The binder covers a loop-rich surface of a bacterial iron-sulfur cluster carrier protein, where prolines and other nonpolar residues lie beside a glutamate and a few smaller polar groups. The binder itself is a 63-residue miniprotein with two helices, the second of which makes most of the starting contacts.

Target sequence: MNSEQDKPIVEQSQPASQNTQSEVDPLELQQRIIRVLRSIFDPEIPVNIYDLGLIYKLEVQPTGEVYIRMTLTSPMCPSAATLPYEVEQKVRQVPGVKEVKLELVWDPPYHPSMMSDAARIQLGFFD

Starting binder: QKLSKEEILRNIKRYLRFMKRSFRMYLEYKKKGNEIFANMYLFRYLLLKHIFYRFIYKNIIKQ

In silico complex, binder last:
Amino acid sequence: MNSEQDKPIVEQSQPASQNTQSEVDPLELQQRIIRVLRSIFDPEIPVNIYDLGLIYKLEVQPTGEVYIRMTLTSPMCPSAATLPYEVEQKVRQVPGVKEVKLELVWDPPYHPSMMSDAARIQLGFFD
Amino acid sequence: QKLSKEEILRNIKRYLRFMKRSFRMYLEYKKKGNEIFANMYLFRYLLLKHIFYRFIYKNIIKQ
Repeated sequence: MNSEQDKPIVEQSQPASQNTQSEVDPLELQQRIIRVLRSIFDPEIPVNIYDLGLIYKLEVQPTGEVYIRMTLTSPMCPSAATLPYEVEQKVRQVPGVKEVKLELVWDPPYHPSMMSDAARIQLGFFD
Repeated sequence: QKLSKEEILRNIKRYLRFMKRSFRMYLEYKKKGNEIFANMYLFRYLLLKHIFYRFIYKNIIKQ
């Protein structure tokens, strides 16, 4: 009777299809990028930008192309030119990242409710 | 990790400076009629104020 090895679709479909996967898993690359984002801090608010909620969208492709939509806590602060540049540069340095497109937006405007629960606990909003 | 007296004073000075600037910018954009920017600075001020009061409590009042 047909074994799993005699069925071309079983032998070919699952392992072969998965073997066309790039060397970089998009989910693993995303986690590397998030770790980098958590290492970047707002210059005035002592919370990393990821937990602060400044990253509105992070899209990572298997090709290593990365799109970031982010905001700032205020539009005319000293960090307005520096922080997006730092984000782009540091994300571009992550192994597996090929290209970074960063879009700085102000809609929706940042609100402290966008912080992660961990950051809110760290800052004492639940104390 | 306990902060030194010098670190505590430095942080107090920084928070007060950041709060004052944020509130001044709030008032400035409110006068200009820019509600979005004004609200962003107000939220920033309120956030810094909360962080500052918690910093005072943890490093000066607690114990």

All structures and outcomes here are predictions rather than measurements, so experiments could tell a different story. Each round makes a mutation in the parent, meaning the best binder so far, and compares the result with it.

## Round 1: F18→Y

F18→Y, in the binder's first helix, ranks about the same as the starting design. Either ring rests against target E44, so the added hydroxyl seems to offer little. Elsewhere, binder R44 gains contact with target S74, while binder R21 loses target P78. The parent stays.

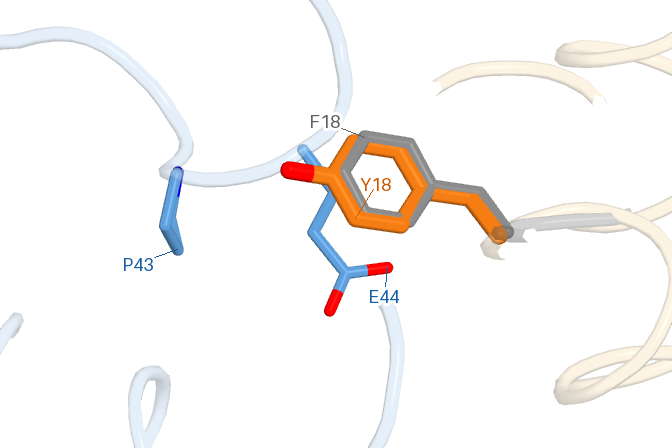
F18→Y near target P43 and E44, with the old side chain in gray, the new one in orange and target residues in blue. In every panel, a dashed line is a polar contact in that particular model; a bond that most other predictions lack is treated as absent in the text.

## Round 2: F43→Q

With F43→Q in the second helix, predicted affinity is higher. Phenylalanine lies against target H111 and P112. Glutamine keeps both contacts and adds a hydrogen bond to H111, suggesting that a polar amide suits this histidine neighbor. The variant becomes the parent.

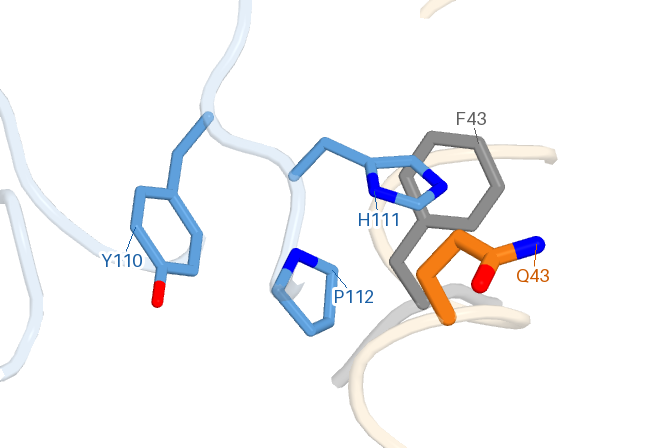
F43→Q beside target Y110, H111 and P112.

## Round 3: R44→H

R44→H, next along the helix, ranks better. Arginine forms a salt bridge with target E44 and a hydrogen bond to T73. Histidine hydrogen-bonds to both and nestles against the target's E44, I45, T73 and S74. That compact fit may outweigh the lost charge pair. The mutation is carried forward alongside Q43.

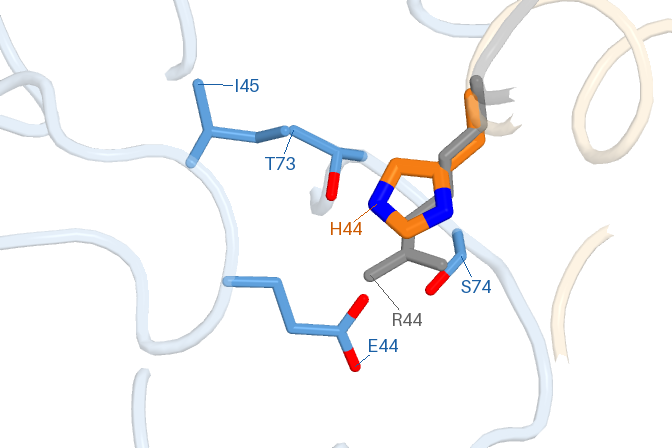
R44→H among target E44, I45, T73 and S74.

## Round 4: F18→Y

On this new parent, F18→Y leaves predicted affinity essentially unchanged. The ring still meets target E44, although binder R14 loses its hydrogen bond to the target's P43 backbone and binder H44 loses contact with target I45. F18 stays.

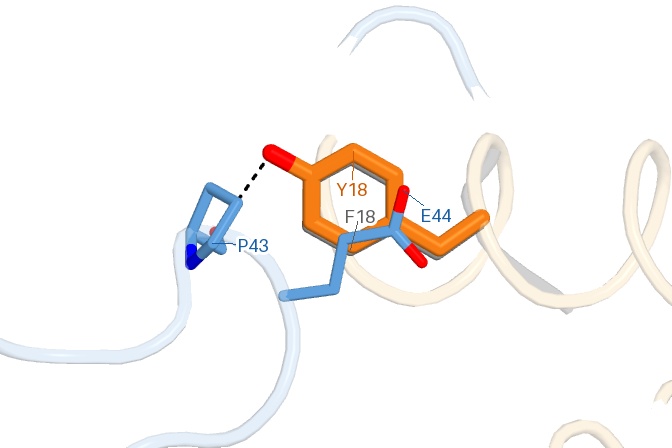
F18→Y with target P43 and E44.

## Round 5: Y41→F

The predicted effect of Y41→F, in the second helix, is neutral. Tyrosine touches target S74 and P75 and hydrogen-bonds to the P75 backbone. Phenylalanine gives up that bond, keeps both neighbors and adds target M76, while binder H44 loses target I45. The hydroxyl appears dispensable, but the parent is retained.

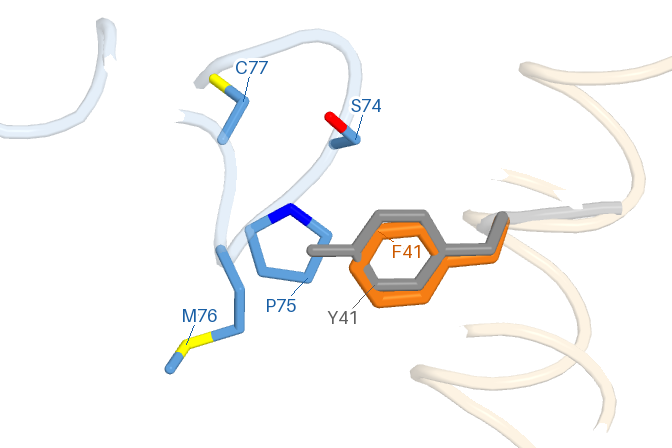
Y41→F beside target S74, P75, M76 and C77.

## Round 6: M40→I

M40→I, in the second helix, ranks worse and is dropped. Methionine spans target P75, W106 and P109, whereas isoleucine reaches only P109. A shorter, branched side chain probably cannot bridge these nonpolar rings.

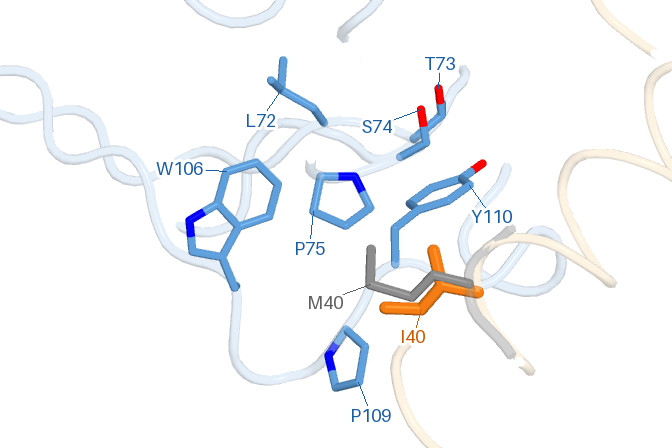
M40→I with target residues including P75, W106 and P109.

## Round 7: F37→M

Predicted affinity is lower with F37→M, early in the second helix. Both side chains touch target P75, but neighboring binder I36 loses target P109. Aromatic rings often stack well on proline, and flexible methionine may support this end of the helix less firmly. F37 stays.

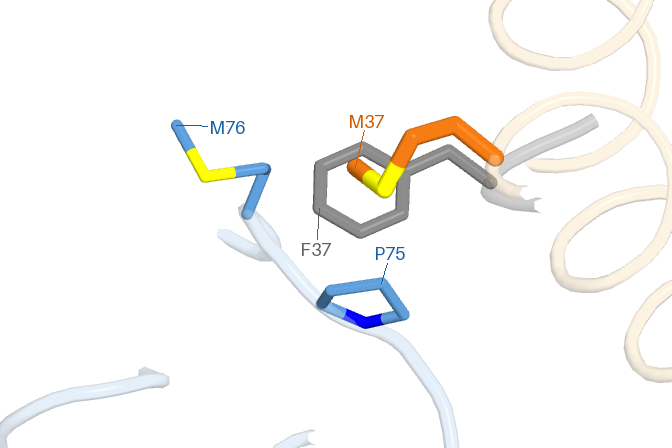
F37→M near target P75 and M76.

## Round 8: I51→Q

I51→Q, farther along the second helix, ranks far worse. Isoleucine sits in a hydrophobic cluster with target I45, P46 and L123. The variant cannot be placed reliably on the target, so its contacts are unknown, though burying a polar amide here would plausibly be costly. I51 is kept.

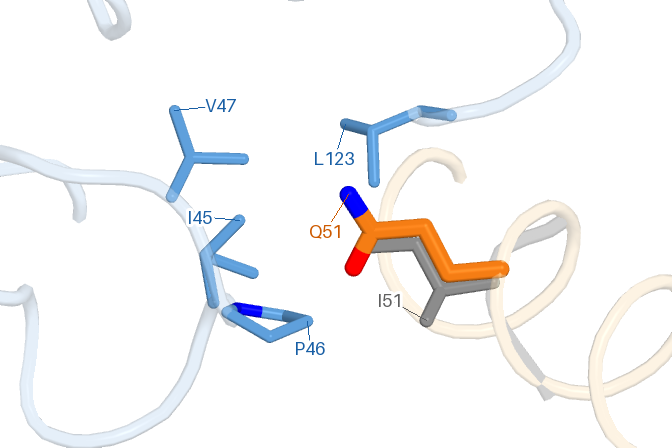
I51→Q overlaid on the parent's pose, with target I45, P46, V47 and L123.

## Round 9: I36→W

The predicted effect of I36→W, near the start of the second helix, is strongly negative. Tryptophan keeps isoleucine's contact with target P109 and adds D107, while binder Y41 loses target S74. These shifts hardly explain so large a drop, although the bulky ring may disturb the fit. The mutation is discarded.

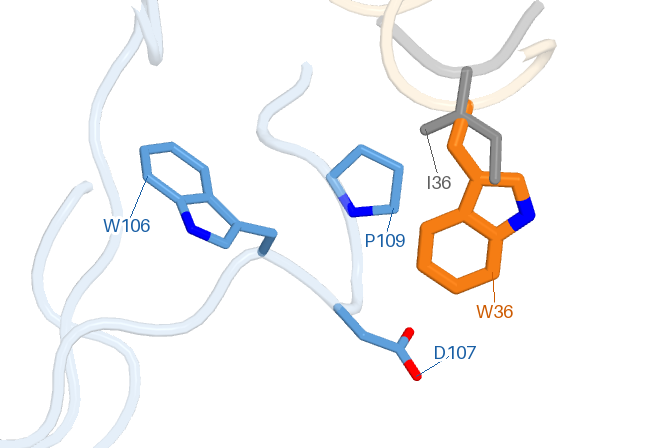
I36→W beside target W106, D107 and P109.

## Round 10: L48→D

With L48→D in the second helix, predicted affinity is much lower. Leucine leans on target I45, whereas the aspartate variant has no trustworthy bound arrangement. Losing that hydrophobic contact is a likely cause, perhaps compounded by a negative charge near target E44. The parent stands.

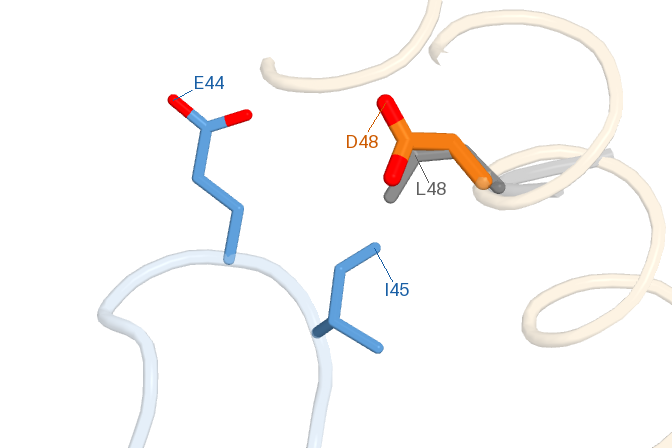
L48→D superimposed on the parent's pose, with target E44 and I45.

## Round 11: R14→M

R14→M, in the first helix, ranks level with the parent and is not adopted. Arginine hydrogen-bonds to the backbone of target P43, while methionine finds no lasting partner. That bond apparently contributes little.

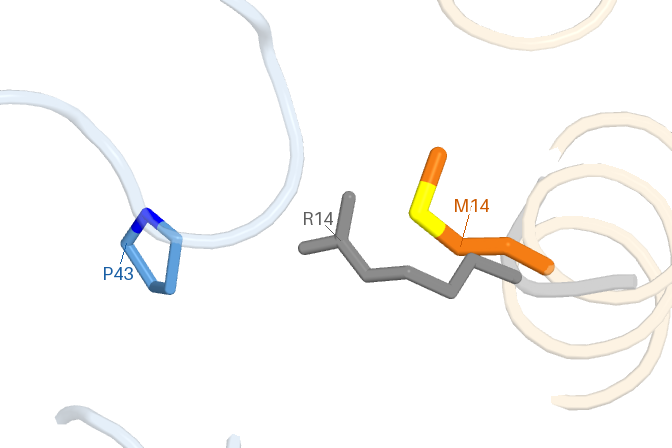
R14→M near target P43.

## Round 12: R21→Y

R21→Y, also in the first helix, has a negative predicted effect. Arginine forms a salt bridge with target E44 and lies against P78, whereas tyrosine only grazes target M76. The long, positive side chain seems better matched to this acidic spot, and it stays.

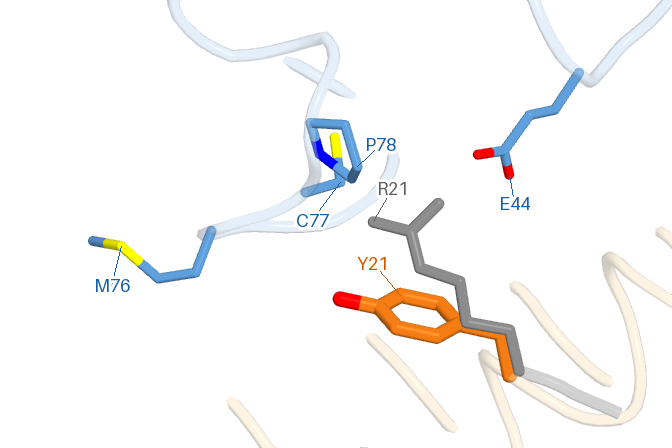
R21→Y with target E44, M76, C77 and P78.

## Round 13: L48→A

L48→A ranks far worse and is rejected. Leucine covers target I45, but with alanine the binder's placement becomes uncertain. Alanine carries no charge, so the problem it shares with aspartate is probably the loss of leucine's nonpolar bulk.

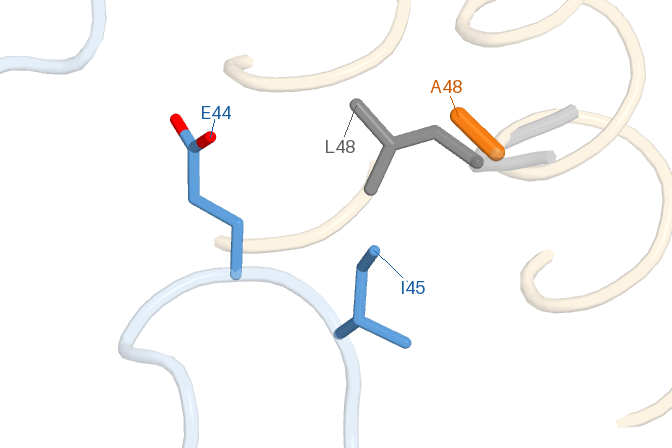
L48→A overlaid on the parent's pose, with target E44 and I45.

## Round 14: Q1→N

Q1→N makes no appreciable difference to predicted affinity. Neither amide, in the loop at the binder's N-terminus, keeps in touch with the target, so there is little to gain or lose. The parent is unchanged.

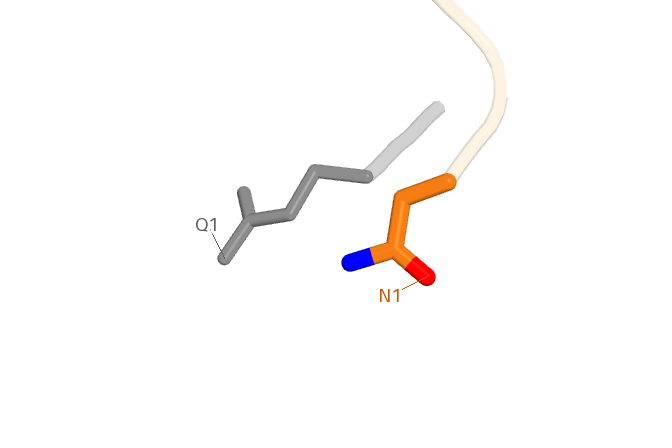
Q1→N, with no target residue close enough to draw.

## Round 15: R54→M

The predicted effect of R54→M, late in the second helix, is neutral. Arginine rests on target G124, while methionine just brushes L123 and G124, and binder H44 loses target I45. A positive charge seems unnecessary here, though R54 remains.

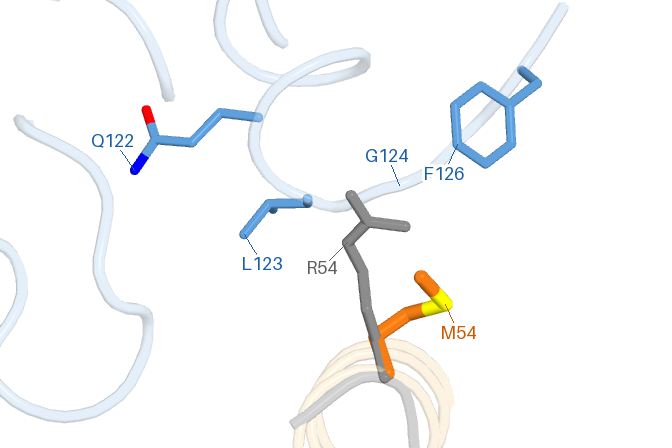
R54→M beside target Q122, L123, G124 and F126.

## Round 16: M40→F

Predicted affinity is far lower with M40→F. Phenylalanine keeps methionine's contacts with target P75, W106 and P109 and adds Y110. Binder R21, M25 and L47 gain target C77, M76 and M115, respectively, while binder I36, Y41 and Q43 lose target P109, S74 and P112. Such widespread changes suggest that the rigid ring shifts the binder into a poorer fit. M40 is kept.

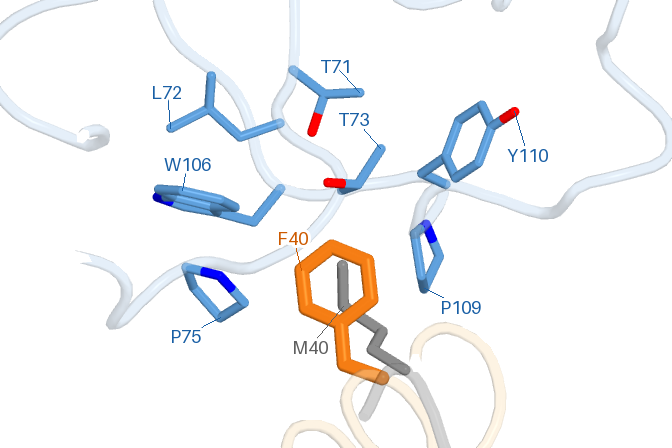
M40→F with target residues including P75, W106, P109 and Y110.

## Round 17: Y41→S

Y41→S ranks better. Serine gives up tyrosine's contact with target S74 and its hydrogen bond to the P75 backbone, and only skims that proline. However, binder M25 now meets target M76, binder Y29 meets P75, and binder F37 reaches target W106. Since phenylalanine at this position is neutral, removing the ring may be what lets these neighbors close in. The variant becomes the parent.

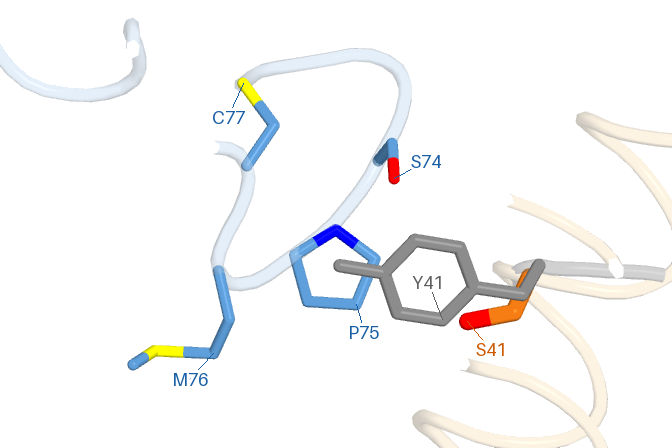
Y41→S beside target S74, P75, M76 and C77.

## Round 18: F18→Y

With S41 in place, F18→Y again ranks about the same. Both rings contact target E44, and binder R14 loses its hydrogen bond to the target's P43 backbone. The hydroxyl shows no clear benefit on any parent tested, so F18 stays.

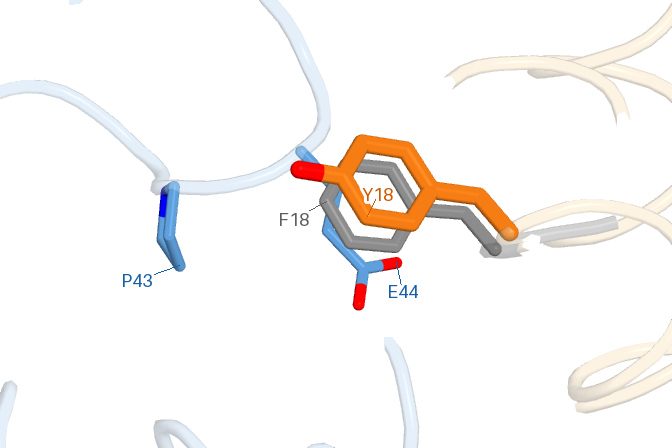
F18→Y next to target P43 and E44.

## What this target wants

The best design is the one from round 17. It combines F43→Q, R44→H and Y41→S, ranks far better than the start, and has a confidently predicted interface.

Final binder: QKLSKEEILRNIKRYLRFMKRSFRMYLEYKKKGNEIFANMSLQHYLLLKHIFYRFIYKNIIKQ

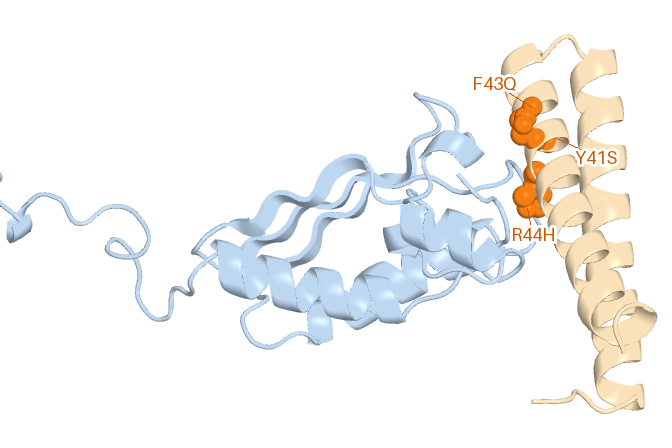
The final complex, with the target in pale blue, the binder in pale orange and side chains that differ from the start as orange spheres.

The predictions favor a hydrophobic core along the binder's second helix. Binder L48 and I51 cover target I45, with I51 extending to P46 and L123. Binder F37 and M40 meet target P75 and W106. The aromatic ring is preferred at 37, while at 40 flexible methionine outranks both a branched and an aromatic replacement.

Around target E44, the favored binder residues are histidine at 44, hydrogen-bonding to target E44 and T73, and arginine at 21, supplying a salt bridge. Glutamine suits binder position 43 beside target H111, although their hydrogen bond is absent from the final model. A small serine at 41 appears to give binder M25 and Y29 room against target P75 and M76.

Binder positions 1, 14, 18 and 54 tolerate the mutations tried. The predictions argue against shrinking L48, making I51 polar, or placing large rings at 21, 36 or 40, even where a ring adds contacts.